# Tuning a minibinder against an HTH arsR-type domain-containing protein

The target is an HTH arsR-type domain-containing protein from Bacteroidales.

Target sequence: MDKNTKAIRTIDLVKKERQVPAAVKEELKQFNRMKRAIRQALEEGALTIPELAEKLNIGKDEATFYIMSLRKYGLVTAGEQDEMDEYFYYHLKK

Starting binder: SDEEKIAELERELEKEAKAKGISEKELEEQKKQAVKSLKRVLKKAGKNEKKKERKFKIFVKMALHIPGDAELLEEFLRQFEKQ

Here is the predicted structure of the unmutated complex.
Amino acid sequence: MDKNTKAIRTIDLVKKERQVPAAVKEELKQFNRMKRAIRQALEEGALTIPELAEKLNIGKDEATFYIMSLRKYGLVTAGEQDEMDEYFYYHLKK
Amino acid sequence: SDEEKIAELERELEKEAKAKGISEKELEEQKKQAVKSLKRVLKKAGKNEKKKERKFKIFVKMALHIPGDAELLEEFLRQFEKQ
């Protein structure tokens, strides 16, 4: 056993520890699909969370989660509230 | 129960903090903020256990996603509580 064999094993162990579980990979794909869909929906104009949920055929709680995630990443902004002062209109951030 | 949900939230935050390597002081602040917010969510859901479970599941995902960001968490809560 020489040093080259040991070095190869060390690199392999690091790569294996960085592997993402299948469930996490699937969540990332889901999030990216939702990010694209929300961006497309907002290109036509600002939407409230209930309007977004209806347009995307998802639950309001799920839409809230996705919108706030995009807020975190700086991709959307909260604008004016609707007539009932219940919901913000969300806009694509330029 | 609400107490069980609070304990689960705290465990998830501890797990995430260990993975990210944040300090115990920072973790305590995140737990305090998240627990206060969860109690607010569960109180608004009232006695509807089905609604509580739905709200809890999504709240935990959000709390893990924006830990320590009080401003975003408050915006989330304002929208989330109306449902």

All structures and outcomes here are computed predictions, unverified by experiment.

## Design 1

Binder M62, in helix 3, rests against target F65 and M68. Binder K82, in helix 4, touches target E86 and Y87 and hydrogen-bonds to the E86 backbone. What follows from M62G and K82A?

Prediction: Computed affinity falls sharply, and the model cannot place the binder reliably. Glycine removes a hydrophobic side chain and may loosen the helix, though either substitution could be responsible.

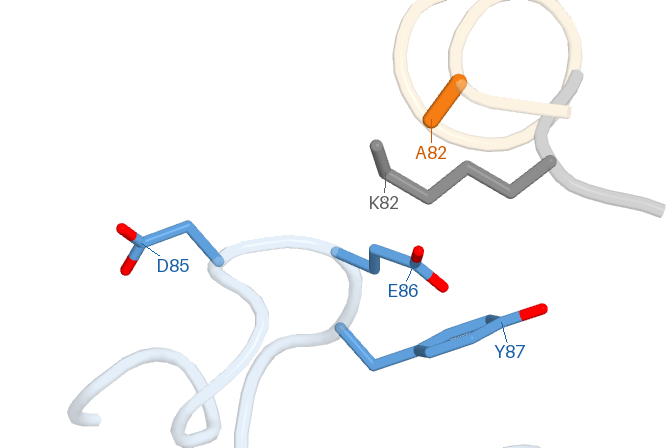
K82A beside target D85, E86 and Y87, with the old side chain gray, the new one orange and target residues blue. Only one of the repeated predictions is pictured each time, with dashes for its possible hydrogen bonds; some don't hold up in repeat predictions, and the text doesn't count them.

## Design 2

Binder I6, E29 and L77, in helices 1, 2 and 4, make no lasting contact with the target. How do I6V, E29S and L77V fare?

Prediction: Predicted affinity rises, and this becomes the parent sequence. The new residues also stay off the target, but binder I58 gains contact with target F65, and binder Q79 now touches and hydrogen-bonds to target Y90. The effect is presumably indirect.

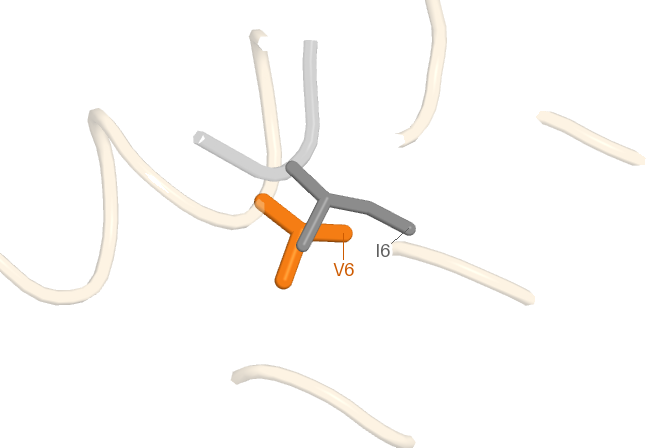
I6V, with no target residue near enough to show.

## Design 3

Binder M62 meets target F65 and M68, while I66, in the loop after helix 3, touches target K72. What do M62G and I66L do?

Prediction: The pair is predicted to be severely damaging, leaving no dependable binding arrangement. Sharing M62G with design 1 casts suspicion on the loss of methionine.

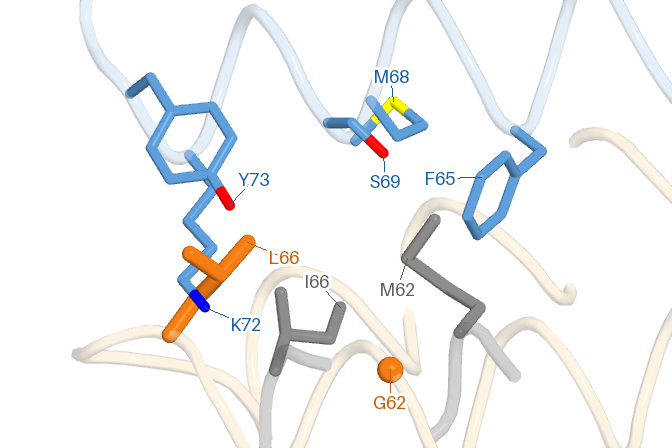
M62G and I66L overlaid on the parent's pose, near target F65, M68, S69, K72 and Y73.

## Design 4

Binder H65, in helix 3, lies against target S69, K72 and Y73, with a backbone hydrogen bond to K72. Binder I66 touches target K72, and binder K82 meets target E86 and Y87. What happens with H65F, I66L and K82A?

Prediction: Modelled affinity drops steeply. Binder F65 and L66 preserve their predecessors' contacts, but A82 loses target E86 and only grazes Y87. Binder Q79 also loses its hydrogen bond to target Y90, suggesting a weaker grip by helix 4.

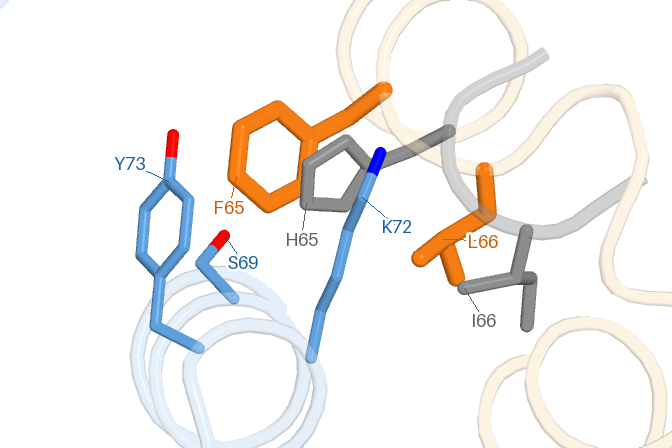
H65F and I66L beside target S69, K72 and Y73.

## Design 5

Binder I58, in helix 3, touches target D61 and F65. Binder L72, in helix 4, nestles against target M68, R71 and K72. How does binding respond to I58H and L72Q?

Prediction: They are predicted to diminish binding greatly, and the binder's placement becomes uncertain. Polar replacements probably cover target F65 and M68 poorly, though their separate effects are unknown.

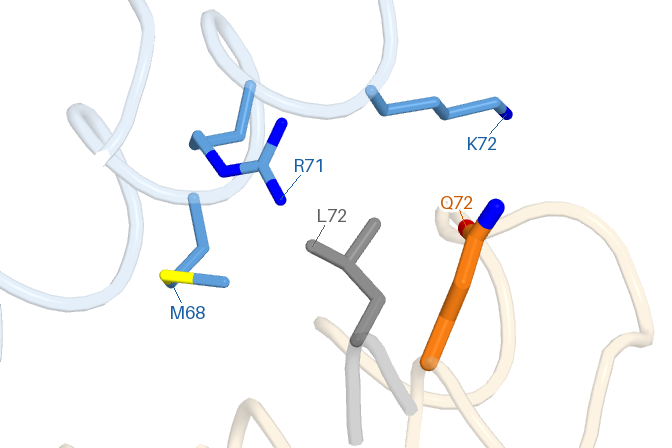
L72Q overlaid on the parent's pose, near target M68, R71 and K72.

## Design 6

Binder K61, in helix 3, leans on target F65, and binder F76, in helix 4, covers target T64 and M68. What comes of K61S and F76D?

Prediction: Expected affinity plunges, with no trustworthy complex emerging. Aspartate likely puts a charge on a hydrophobic patch, while serine lacks lysine's long carbon chain.

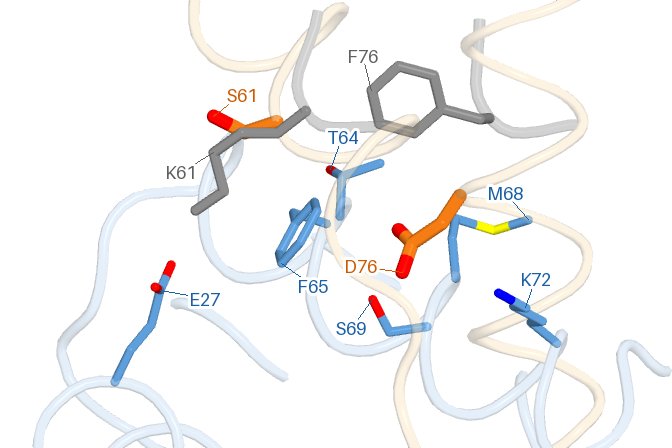
F76D and K61S overlaid on the parent's pose, near target E27, T64, F65, M68, S69 and K72.

## Design 7

In binder helix 4, R78 brushes target Q81 and F88. Binder Q79 touches target I49, Y87 and Y90, hydrogen-bonding to Y90 and the F88 backbone. What is the effect of R78Q and Q79Y?

Prediction: Predicted affinity falls a long way. Binder Q78 leaves the target, and Y79 reaches target M68 but loses Y90. Binder E75 stops nestling against target F88 and Y90, and binder H65 loses packing with target K72. The bulky ring may shift the fit.

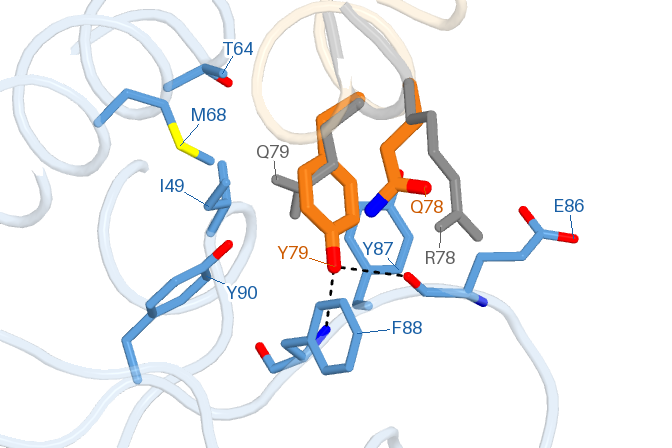
Q79Y and R78Q among target I49, T64, M68, E86, Y87, F88 and Y90.

## Design 8

Binder E75, in helix 4, touches target M68, F88 and Y90, with a salt bridge to R71 and a hydrogen bond to Y90. The binder's terminal Q83 touches target K60 and hydrogen-bonds to T64. What do E75R and Q83N bring?

Prediction: Together they are predicted to boost binding, and both enter the parent sequence. Binder N83 adds hydrogen bonds to target D61 and the K60 backbone. These may outweigh the apparent costs: binder R75 faces the like charge of target R71, and binder R75 and Q79 both lose target Y90.

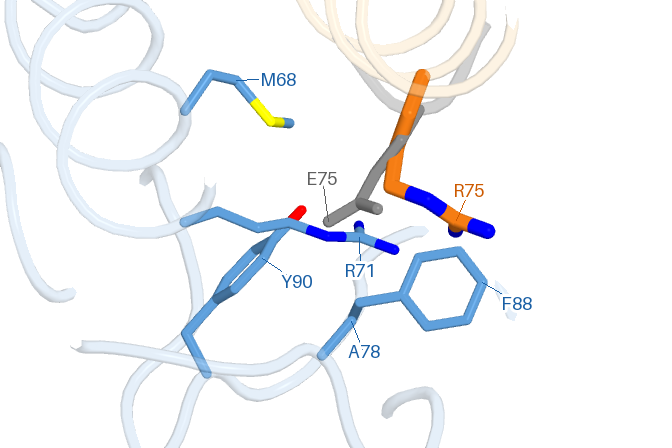
E75R beside target M68, R71, A78, F88 and Y90.

## Design 9

Binder L27, in helix 2, has no persistent target contact, and binder R75 lies against target R71. How do L27A and R75E change things?

Prediction: This combination is predicted to be advantageous and becomes the parent sequence. Binder A27 stays off the target. Binder E75 recovers its salt bridge to target R71 and its contacts with M68, F88 and Y90, and binder Q79 regains Y90. Restored charge pairing is a plausible cause, though L27A may contribute.

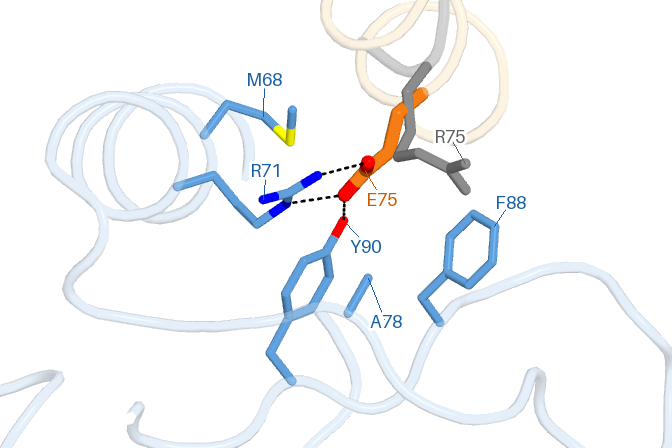
R75E beside target M68, R71, A78, F88 and Y90.

## Design 10

Binder R78 skims target Q81 and F88. Binder N83 hydrogen-bonds to target D61, T64, Y87 and the K60 backbone. What results from R78Q and N83Q?

Prediction: Computed affinity falls. Binder Q78 still skims target F88, but Q83 loses the bonds to target Y87 and the K60 backbone. Binder E75 and Q79 also loosen their hold on target Y90. The longer amide may fit less neatly.

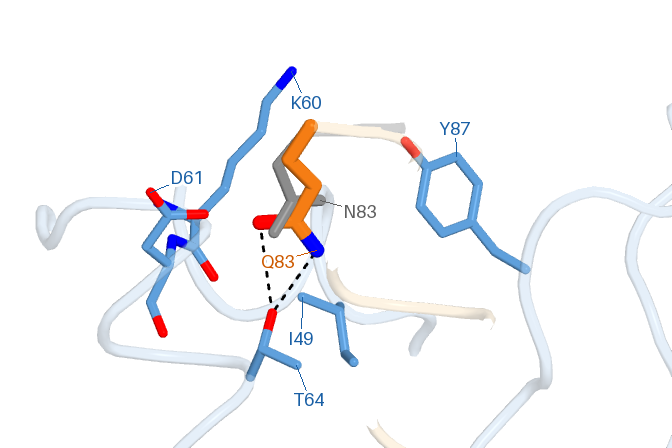
N83Q among target I49, K60, D61, T64 and Y87.

## Design 11

Binder H65 meets target S69, K72 and Y73, binder I66 meets target K72, and binder N83 bonds to target K60, D61, T64 and Y87. How do H65F, I66L and N83Q perform?

Prediction: The trio is predicted to be highly damaging. Binder L66 still touches target K72, but binder F65 lacks the backbone bond to it, and Q83 loses its bonds to target K60 and Y87. Binder L72 parts from target M68, and binder Q79 from target Y87 and the F88 backbone, suggesting widespread loosening.

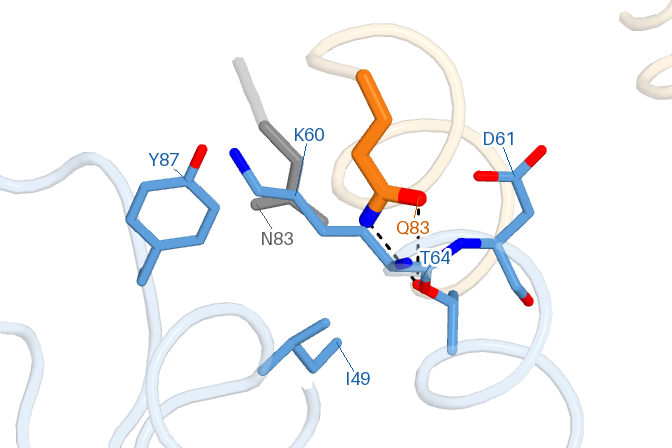
N83Q with target I49, K60, D61, T64 and Y87.

## Design 12

Binder M62 covers target F65 and M68, and binder N83 sits among target K60, D61, T64 and Y87. What about M62G with N83Q?

Prediction: Predicted affinity falls drastically, and the model finds no convincing placement. Every design carrying M62G behaves this way, which points to glycine as the likely problem.

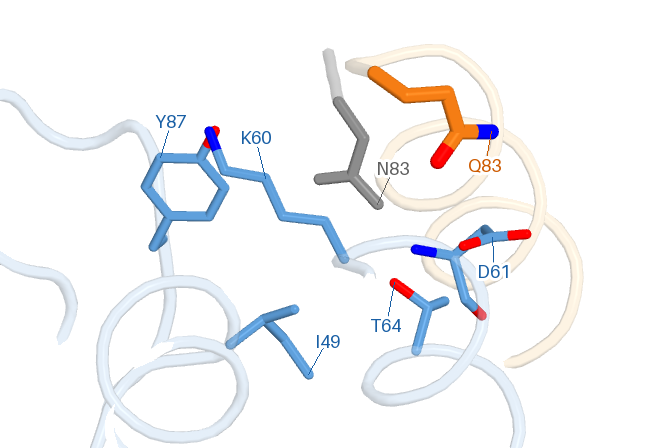
N83Q overlaid on the parent's pose, near target I49, K60, D61, T64 and Y87.

## Design 13

Binder H65 contacts target S69, K72 and Y73, while binder N83 bonds to target K60, D61, T64 and Y87. What happens with just H65F and N83Q?

Prediction: These are predicted to diminish binding. Binder F65 keeps its neighbors but loses the backbone bond to target K72, and binder Q83 loses target Y87. Design 11 differs only by I66L and fares worse, so leucine appears costly in this background, perhaps through its shape.

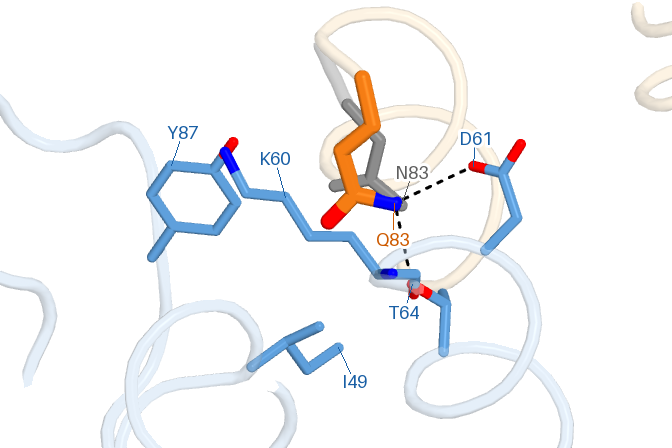
N83Q alongside target I49, K60, D61, T64 and Y87.

## Design 14

Binder H65 lays its ring against target S69, K72 and Y73, and binder N83 bonds to target K60, D61, T64 and Y87. How do H65D and N83Q compare?

Prediction: Modelled affinity falls sharply. Binder D65 forms a salt bridge with target K72 but abandons S69 and Y73, while binder Q83 loses its bonds to target K60 and Y87. Against design 13, this suggests that a ring here is worth more than the charge pair.

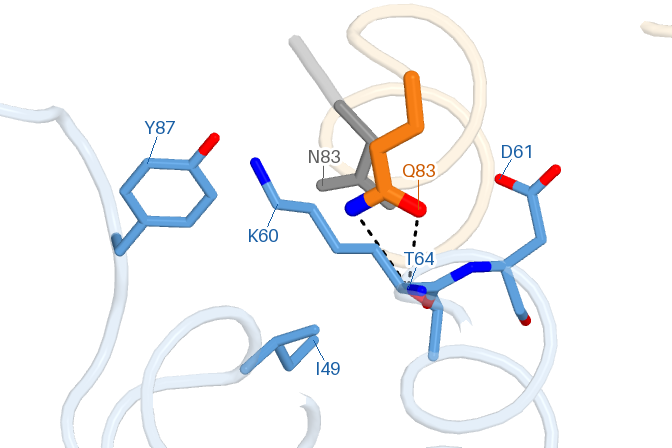
N83Q near target I49, K60, D61, T64 and Y87.

## Design 15

Binder M62 spans target F65 and M68, and binder K82 now touches only target E86. What follows from M62V and K82H?

Prediction: Expected affinity falls. Binder H82 adds contact and a backbone hydrogen bond with target Y87. However, binder V62 reaches only target F65, and binder L72 loses target K72. Valine may be too short to cover target M68.

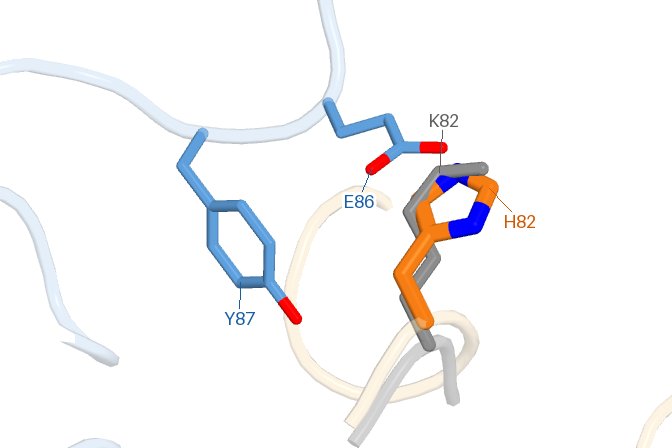
K82H beside target E86 and Y87.

## Design 16

Binder H65 meets target S69, K72 and Y73, binder K82 meets target E86, and binder N83 bonds to target K60, D61, T64 and Y87. What do H65F, K82A and N83Q do?

Prediction: They are predicted to diminish binding severely. Binder F65 loses the backbone bond to target K72, A82 trades target E86 for Y87, and Q83 hydrogen-bonds only to target T64. Binder Q79 loses its bonds to target F88 and Y90. Only K82A separates this from the milder design 13, so lysine may help steady helix 4.

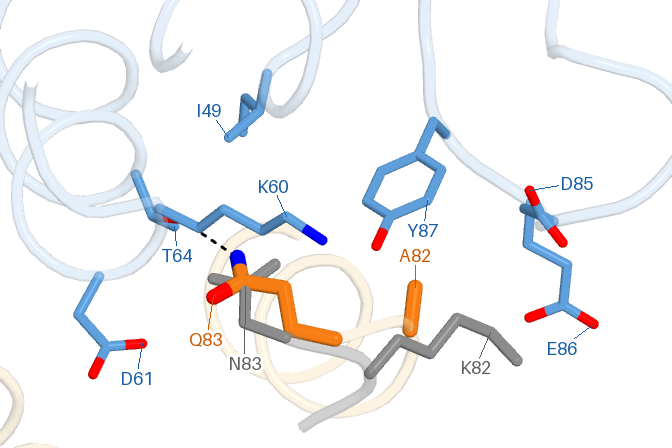
N83Q and K82A among target I49, K60, D61, T64, D85, E86 and Y87.

## What the predictions favor

Design 9 is the best overall. It carries I6V, L27A, E29S, L77V and Q83N, and its predicted affinity is far above that of the start.

Final binder: SDEEKVAELERELEKEAKAKGISEKEAESQKKQAVKSLKRVLKKAGKNEKKKERKFKIFVKMALHIPGDAELLEEFVRQFEKN

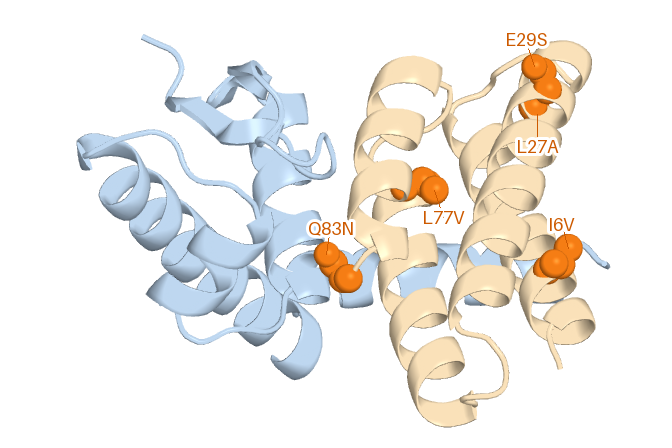
The final complex, with the target pale blue, the binder pale orange and side chains that differ from the start as orange spheres.

The predictions favor hydrophobic cover for target T64, F65 and M68, supplied by binder M62, L72 and F76, with I58 and F80 alongside. Binder H65 offers a ring to target S69, K72 and Y73, supported by binder I66.

Around this core, they favor matched charges: binder E75 with target R71, binder R54 and K55 with target D61, and binder K61 with target E27. Binder K82 is best kept beside target E86. Amides suit the end of the binder, where Q79 hydrogen-bonds to target F88 and Y90, and the shorter N83 to target K60, D61, T64 and Y87.

Since substitutions came in groups, individual blame is mostly inferred. The predictions argue against shrinking binder M62 or K82, making I58, L72 or F76 polar, replacing H65 with phenylalanine or aspartate, swapping I66 for leucine, enlarging Q79, or lengthening N83.